Target, a glyoxalase-like domain-containing protein from Actinomycetes: MRRTTARTRDRKARSVPSPIRTVTVDCEDPYTLALFWGAVVGSPISNEDQPGANEALVETPHGQPNILFLQVPEKKTVKNRLHFDLGPNSASRDEEVERVIALGATLYADFRTDDGMGFVVLADPEGNEFCIERSDAELAATPRDREVD

Starting design, a 94-residue minibinder: GKSLKEKLEEILEILEELLEEVEELLDDVEDDDDDDDDDDEDDKSYYRRLIRFARLAIDKLKDFIKKNPDDFDARDYWLYNLVIYKLRRLLRRR

Folding the sequences together gives this model.
């Protein structure tokens, strides 16, 4: 009886940590929430996702985890224990805040100063909190701020 | 255990302490006699922006405590711990 090649698999598995493949968000309405998050991250949902489905997937660019929305019977009654921090790359922070509010987010807390520091906390259509921070360009324009990242 | 209100008041004390630390760092840079150093102007601008950020956070927390002192929840506590984290990270920029 021939032996399998399990030895090669075992050696390789010890050398690297597991990547995060997917962030799963439990929610009431996966289709509606995935449309929002897909628009926020610039990755439309699959044509196969339908209104009222019990799941929906946002396929993010290579090197980022996908975002899967799964329907659950429980409503959100307490603060998120995980939240996203968004770092805009082509827009300013303030432009991104306005764009994301226009997509359906609501303002929860505004910690921006008039000299450009700070961040904003928004809530998605189901009340999940997330942050918008300064853009990469804004951080690059203030080298001291980038050094703490 | 401490009540949520007591925890929020402790957060206010921490923010006020951090503000004092940044003010001392700005004073140290402003006392430096090296006028040709572009790093000194970047440091002064940095500390001035941190002071504004800390003052905004303090003012918002004070207003929050006044407006609804008995209706604090975990979201309020989380929000100001997040602000403290970001301020401390910015203060320890090394």

The binder sets its second and third helices against a site of mixed chemistry. Target strands supply Tyr108, Ala109, Asp110, Val121 and Glu129. Loop residues include the hydrophobic Phe111, Met117 and Phe119 and the acidic Asp114, Asp115 and Glu133, while a short helix carries Arg144 and Asp145. All structures and outcomes here are computed, so every effect on binding is a prediction, not a measurement.

## Variant 1: R52K

R52K, in helix 2, is predicted to improve binding. Arg52 forms salt bridges with target Asp114 and Asp115. Lysine keeps the Asp114 bridge, gives up Asp115 and rests against Thr113, so its slimmer side chain may fit this loop better. The variant becomes the current lead.

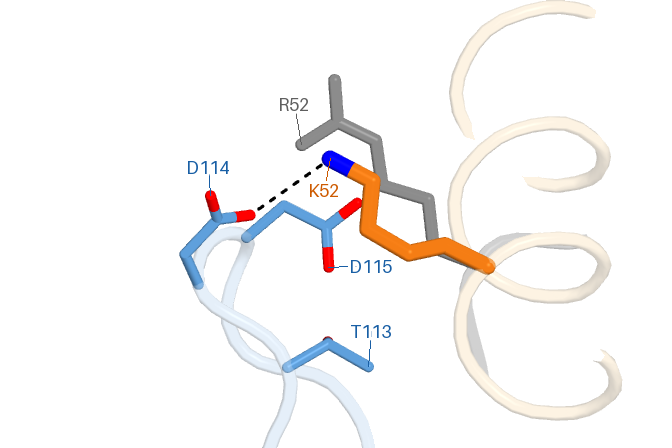
R52K beside target Thr113, Asp114 and Asp115, with the old side chain gray, the new one orange and target residues blue. The close-ups each come from a single predicted structure, whose polar contacts are dashed; some don't hold up in repeat predictions, and the text doesn't count them.

## Variant 2: Y47F, L79F, L90F

With Y47F, L79F and L90F together, predicted binding is much weaker, and the binder cannot be placed reliably. In the current lead, Tyr47 has no lasting target contact, Leu79 lies against target Ala109 and Phe111, and Leu90 meets Val148. Rigid rings may crowd the space the leucines fill, but no single substitution can be blamed. All are dropped.

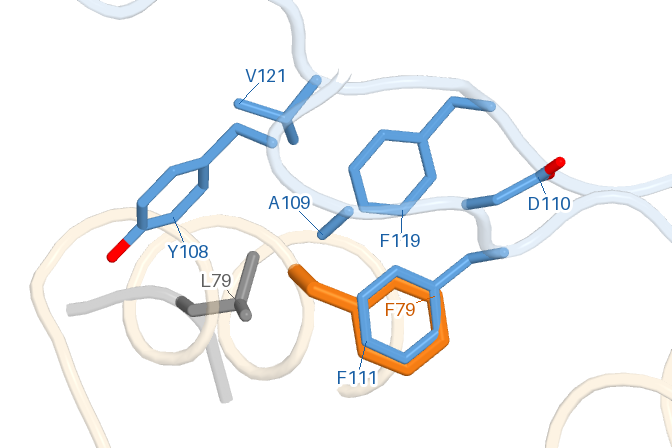
L79F overlaid on the earlier pose, near target Ala109, Phe111, Phe119 and Val121.

## Variant 3: K60R

K60R is predicted to destabilize the complex sharply and is not kept. Lys60, in helix 2, hydrogen-bonds to the backbone of target Asp110 and leans on Phe111. Arginine retains the bond but loses the ring contact. That loss may contribute, though it seems small for so large a drop.

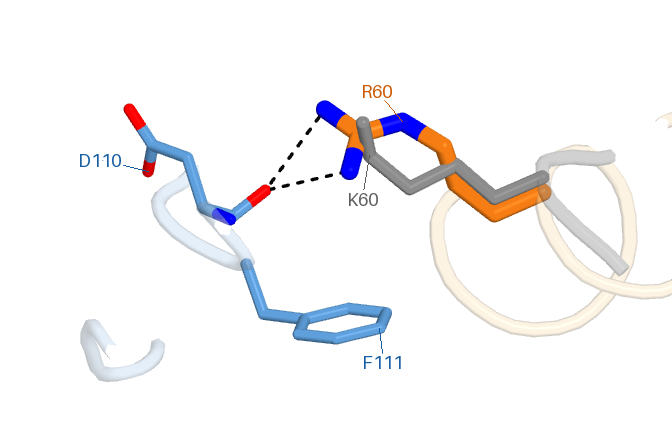
K60R beside target Asp110 and Phe111.

## Variant 4: V83A

V83A is predicted to impair binding. Val83, in helix 3, sits against target Phe111 and Phe119, which alanine only grazes. Binder Arg93 also loses contact with target Val148. Reduced hydrophobic packing plausibly carries a cost in this background, and the current lead keeps valine.

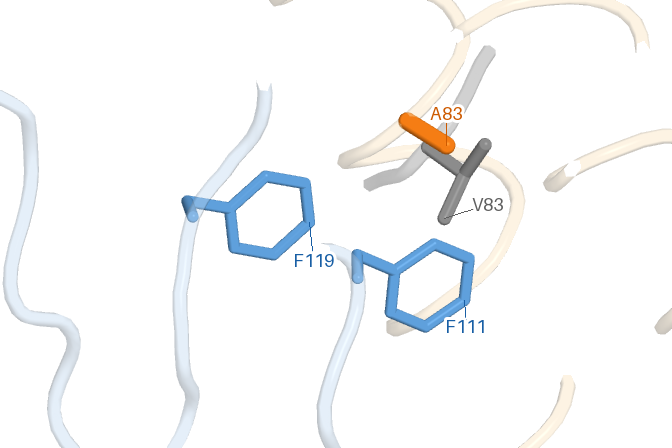
V83A beside target Phe111 and Phe119.

## Variant 5: R49K

R49K leaves predicted binding about the same. Both side chains lie along target Asp115 and Met117 from helix 2. Lysine loses the salt bridge to Asp145, but also avoids arginine's close approach to the like-charged target Arg134, and these effects may cancel. Arg49 stays.

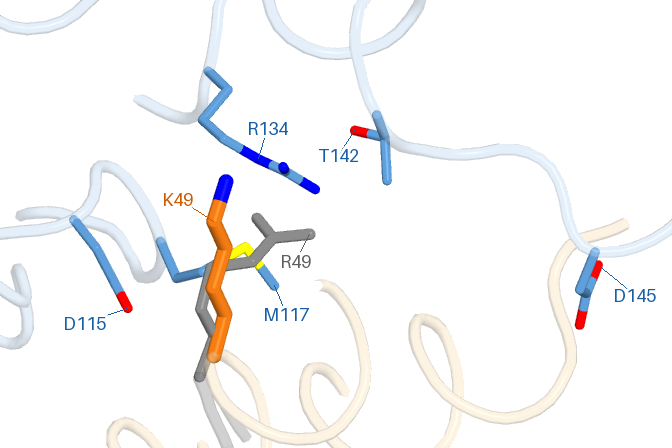
R49K among target Asp115, Met117, Arg134 and Asp145.

## Variant 6: Y46F

Y46F is predicted to stabilize the complex. In helix 2, either ring nestles against target Met117, Arg144 and Asp145. Tyrosine's hydroxyl has no evident hydrogen-bond partner there, so removing it may avoid the cost of burying a polar group. Binder Leu79, Arg89 and Leu90 also gain contacts, while Arg75 and Arg94 lose some. Y46F joins R52K in the current lead.

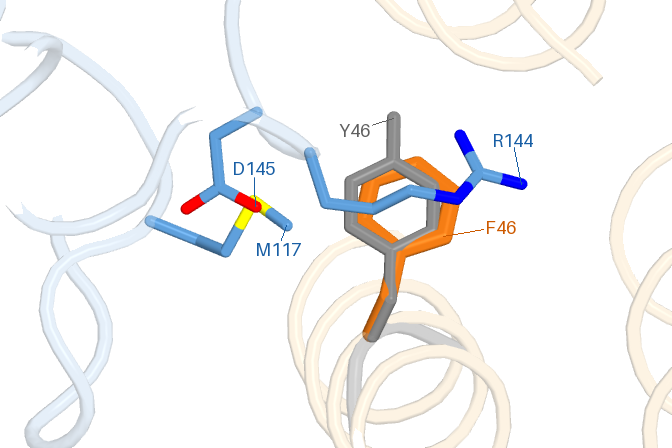
Y46F against target Met117, Arg144 and Asp145.

## Variant 7: R49E

Predicted binding is weaker with R49E. Glutamate still touches target Asp115 and Met117, but forfeits the Asp145 salt bridge and brings negative charge close to Asp115. Since lysine loses the same bridge without a penalty, repulsion is the likelier cause. The substitution is discarded.

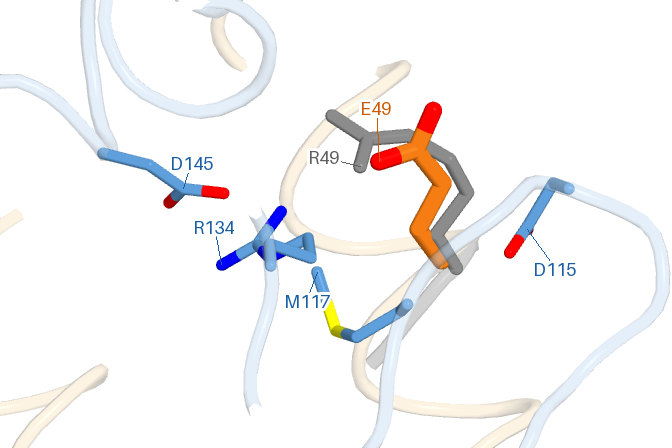
R49E among target Asp115, Met117, Arg134 and Asp145.

## Variant 8: K60R

On the current lead, which now carries Phe46, K60R makes little difference to predicted binding. This time arginine preserves both the backbone bond to target Asp110 and the packing on Phe111. The contrast with variant 3 suggests that arginine serves only when it can maintain both. Lys60 is retained.

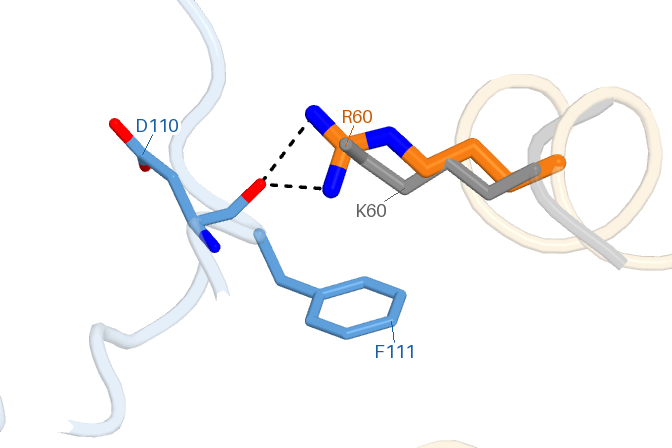
K60R next to target Asp110 and Phe111.

## Variant 9: E41D

E41D is roughly neutral by the score. Neither acid makes a sustained target contact from this helix 2 position, so shortening the side chain while keeping its charge presumably changes little. The current lead stands.

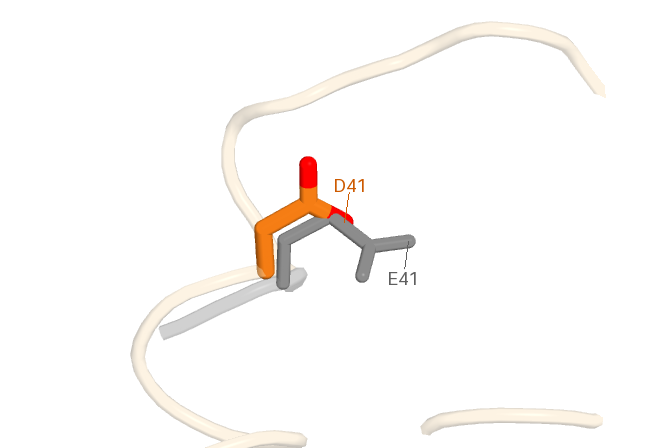
E41D, with no target residue close enough to be drawn.

## Variant 10: K60M

K60M is predicted to impair binding severely and is not adopted. Methionine still covers target Phe111, but has no donor for the Asp110 backbone. Taken with the arginine variants, this suggests that position 60 needs a polar tip and a packed stem at once.

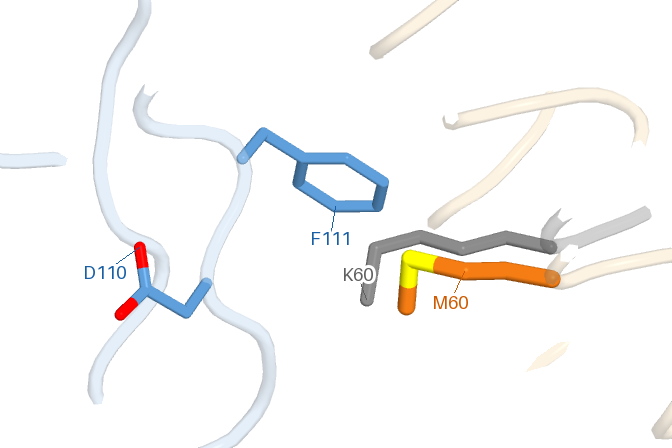
K60M beside target Asp110 and Phe111.

## Variant 11: F46R

F46R is far inferior by the score, and modeling yields no dependable pose. Phe46 normally packs against target Met117, Arg144 and Asp145. Arginine would replace that nonpolar ring with a positive charge near Arg144, a probable mismatch despite the neighboring aspartate. Phe46 remains.

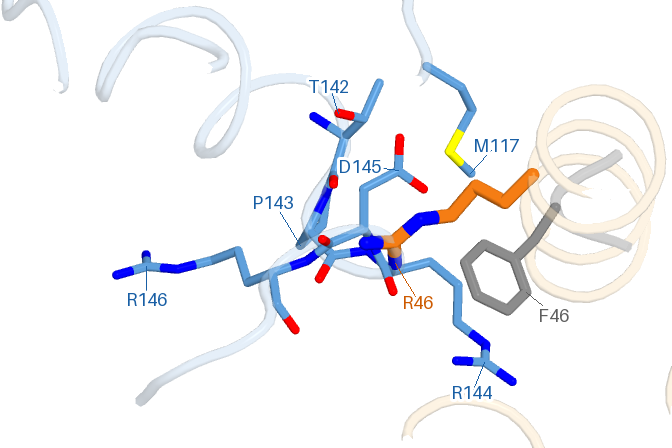
F46R overlaid on the earlier pose, near target Met117, Arg144 and Asp145.

## Variant 12: D43Y, Y80E, R94S

Combining D43Y, Y80E and R94S is predicted to destabilize the complex greatly. Asp43 pairs with target Arg144, whereas tyrosine merely brushes Pro143. Tyr80 packs on target Phe111, which glutamate hardly reaches, and Ser94 gives up arginine's marginal contact with Arg144. Binder Arg49 also loses its bridge to Asp145. The lost charge pairs and aromatic packing could each matter, but their effects cannot be separated. None of the substitutions is kept.

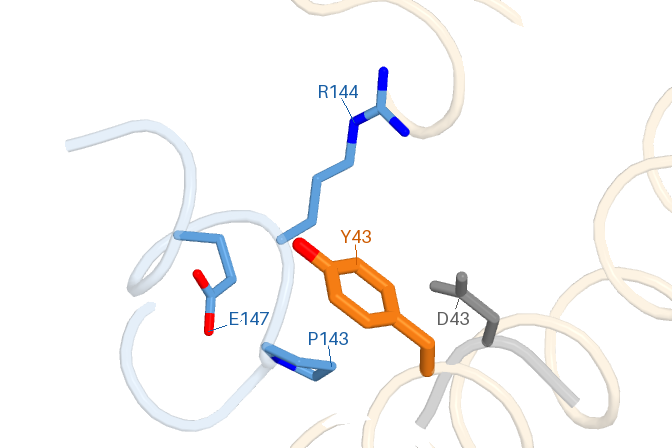
D43Y near target Pro143, Arg144 and Glu147.

## Variant 13: W78Q

W78Q is predicted to weaken binding. From helix 3, the broad tryptophan ring spans target Lys79, His83, Val121 and Glu129, while glutamine reaches only Lys79. A smaller, polar side chain apparently leaves too much of this patch uncovered, and Trp78 stays.

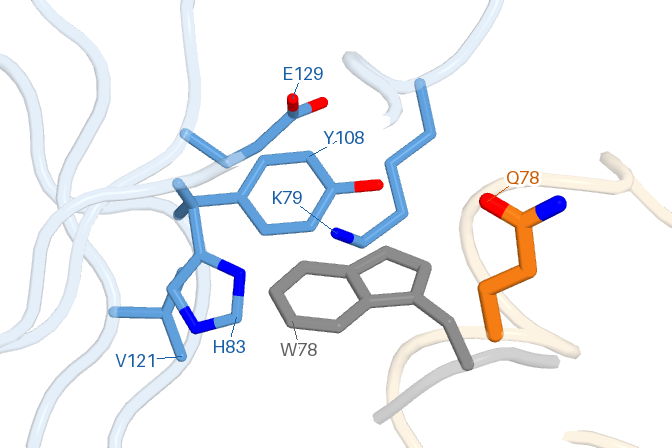
W78Q among target Lys79, His83, Val121 and Glu129.

## Variant 14: Y77F, V83A, L87I

With Y77F, V83A and L87I, all in helix 3, predicted binding is stronger. Binder positions 77 and 87 have no persistent target contact before or after. Ala83 leaves target Phe111 and only skims Phe119, so the contacts do not explain the gain.

V83A alone was unfavorable on an earlier lead, which makes its effect look dependent on context. The substitutions may alter packing within the binder, but none can be credited individually. All three pass into the current lead.

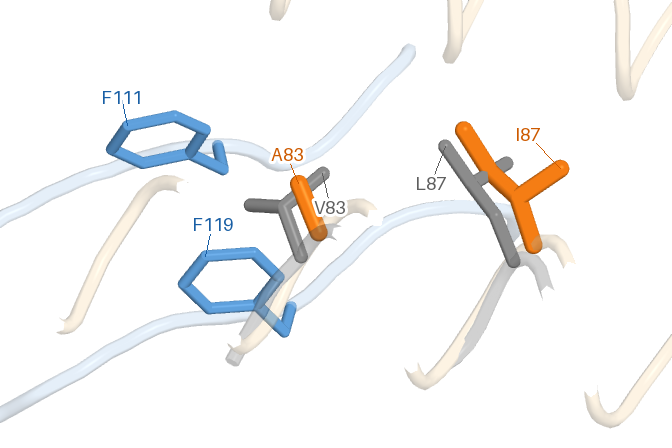
V83A and L87I near target Phe111 and Phe119.

## Variant 15: F53Y, L56K, R75I

The combination of F53Y, L56K and R75I is much inferior by the score. Tyr53 adds target Met117 to phenylalanine's contacts with Gly118 and Phe119. Lys56 keeps leucine's contact with Phe111, reaches Thr113 and hydrogen-bonds to the Arg112 backbone. Ile75 settles against target Lys79, Tyr108 and Glu129, where arginine made only glancing contact.

Despite these additions, the variant is rejected. Placing polar groups against a hydrophobic surface may be costly, and binder Arg89 loses its backbone hydrogen bond with target Val148.

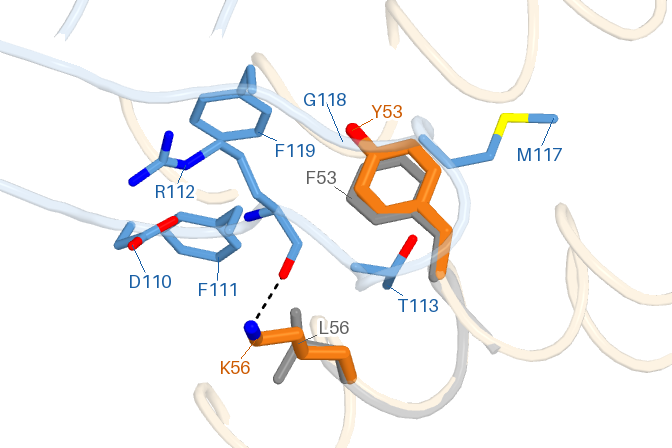
F53Y and L56K along target Phe111, Arg112, Thr113, Met117 and Phe119.

## Variant 16: F46N

Predicted binding is far weaker with F46N. Phenylalanine packs against target Met117 and Arg144, but the short, polar asparagine loses Met117 and scarcely meets Arg144. The hydrogen bond from binder Tyr47 to Arg144 disappears, as does the bridge from Lys86 to target Glu147. Together with the tyrosine and arginine results, this points to a preference for a nonpolar ring. Phe46 is kept.

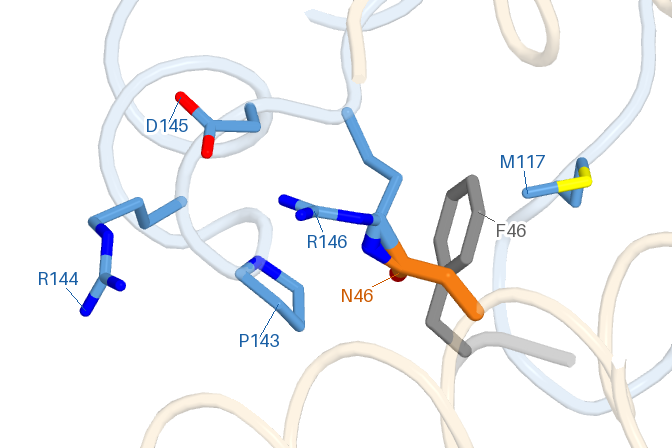
F46N beside target Met117, Arg144 and Asp145.

## Variant 17: K86V

K86V is predicted to destabilize the complex heavily, leaving no trustworthy pose. Lys86, in helix 3, runs along target Phe119 and forms salt bridges with Glu133 and Glu147. Valine has neither the reach nor the charge to do this, which probably accounts for the loss. The current lead is unchanged.

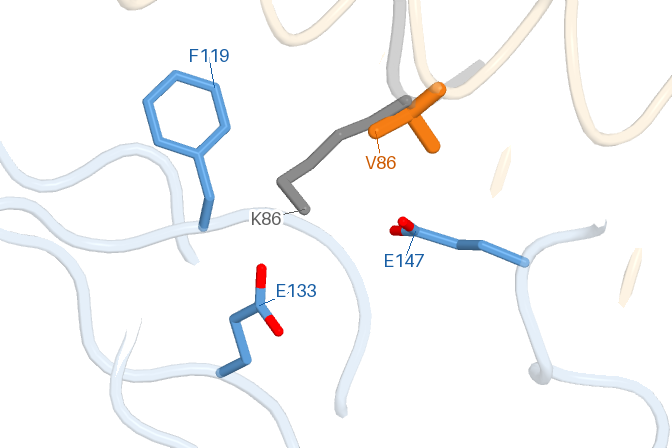
K86V overlaid on the earlier pose, near target Phe119, Glu133 and Glu147.

## Variant 18: F53Y

F53Y alone is predicted to impair binding and is not carried forward. As in variant 15, tyrosine adds target Met117 to the Gly118 and Phe119 contacts, while binder Arg89 loses its backbone bond with target Val148. The hydroxyl may fit poorly here and shift the binder. The drop is smaller than in variant 15, suggesting that L56K, R75I or both added to that penalty.

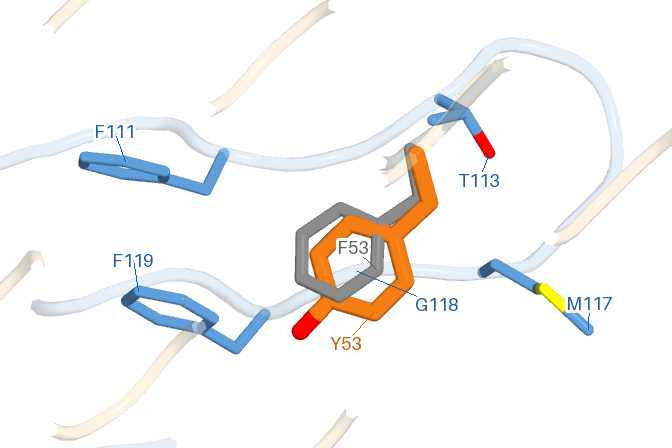
F53Y among target Phe111, Met117, Gly118 and Phe119.

## The resulting design

The best design is variant 14, carrying Y46F, R52K, Y77F, V83A and L87I. Its predicted binding is much stronger than that of the starting design, and its interface is modeled with confidence.

Final sequence: GKSLKEKLEEILEILEELLEEVEELLDDVEDDDDDDDDDDEDDKSFYRRLIKFARLAIDKLKDFIKKNPDDFDARDFWLYNLAIYKIRRLLRRR

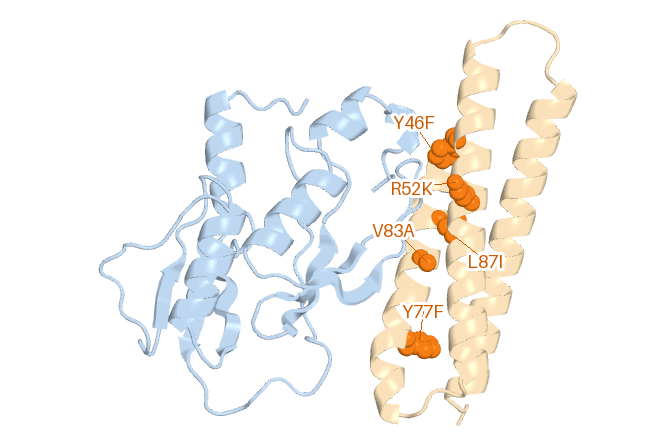
The final complex, with the target pale blue, the binder pale orange and side chains that differ from the start as orange spheres.

## What the target favors

The predictions favor a hydrophobic center with well-placed charges around it. Binder Phe46 covers target Met117 and Arg144, Phe53 meets Gly118 and Phe119, and Trp78 spans the patch around Val121. Phenylalanine outperforms tyrosine at both 46 and 53. Binder Leu50, Leu56, Leu79, Tyr80 and Leu82 complete the packing over target Phe111, Met117 and Phe119, although none is tested alone.

Among the charged positions, the models favor lysine at 52 for target Asp114, a positive residue at 49 beside Asp115, and lysine at 86 for Glu133 and Glu147. Position 60 does best when it both bonds to the Asp110 backbone and packs on Phe111, which lysine does more consistently than arginine. Binder Asp43 pairs with target Arg144, and Arg89 holds the backbone around Val148, though neither role is isolated.

The predictions argue against arginine or asparagine at 46, glutamate at 49, methionine at 60, glutamine at 78 and valine at 86. Alanine at 83 is supported only in the company of Phe77 and Ile87. Extra contacts alone do not ensure stronger predicted binding, especially when they bring polar groups into the hydrophobic center.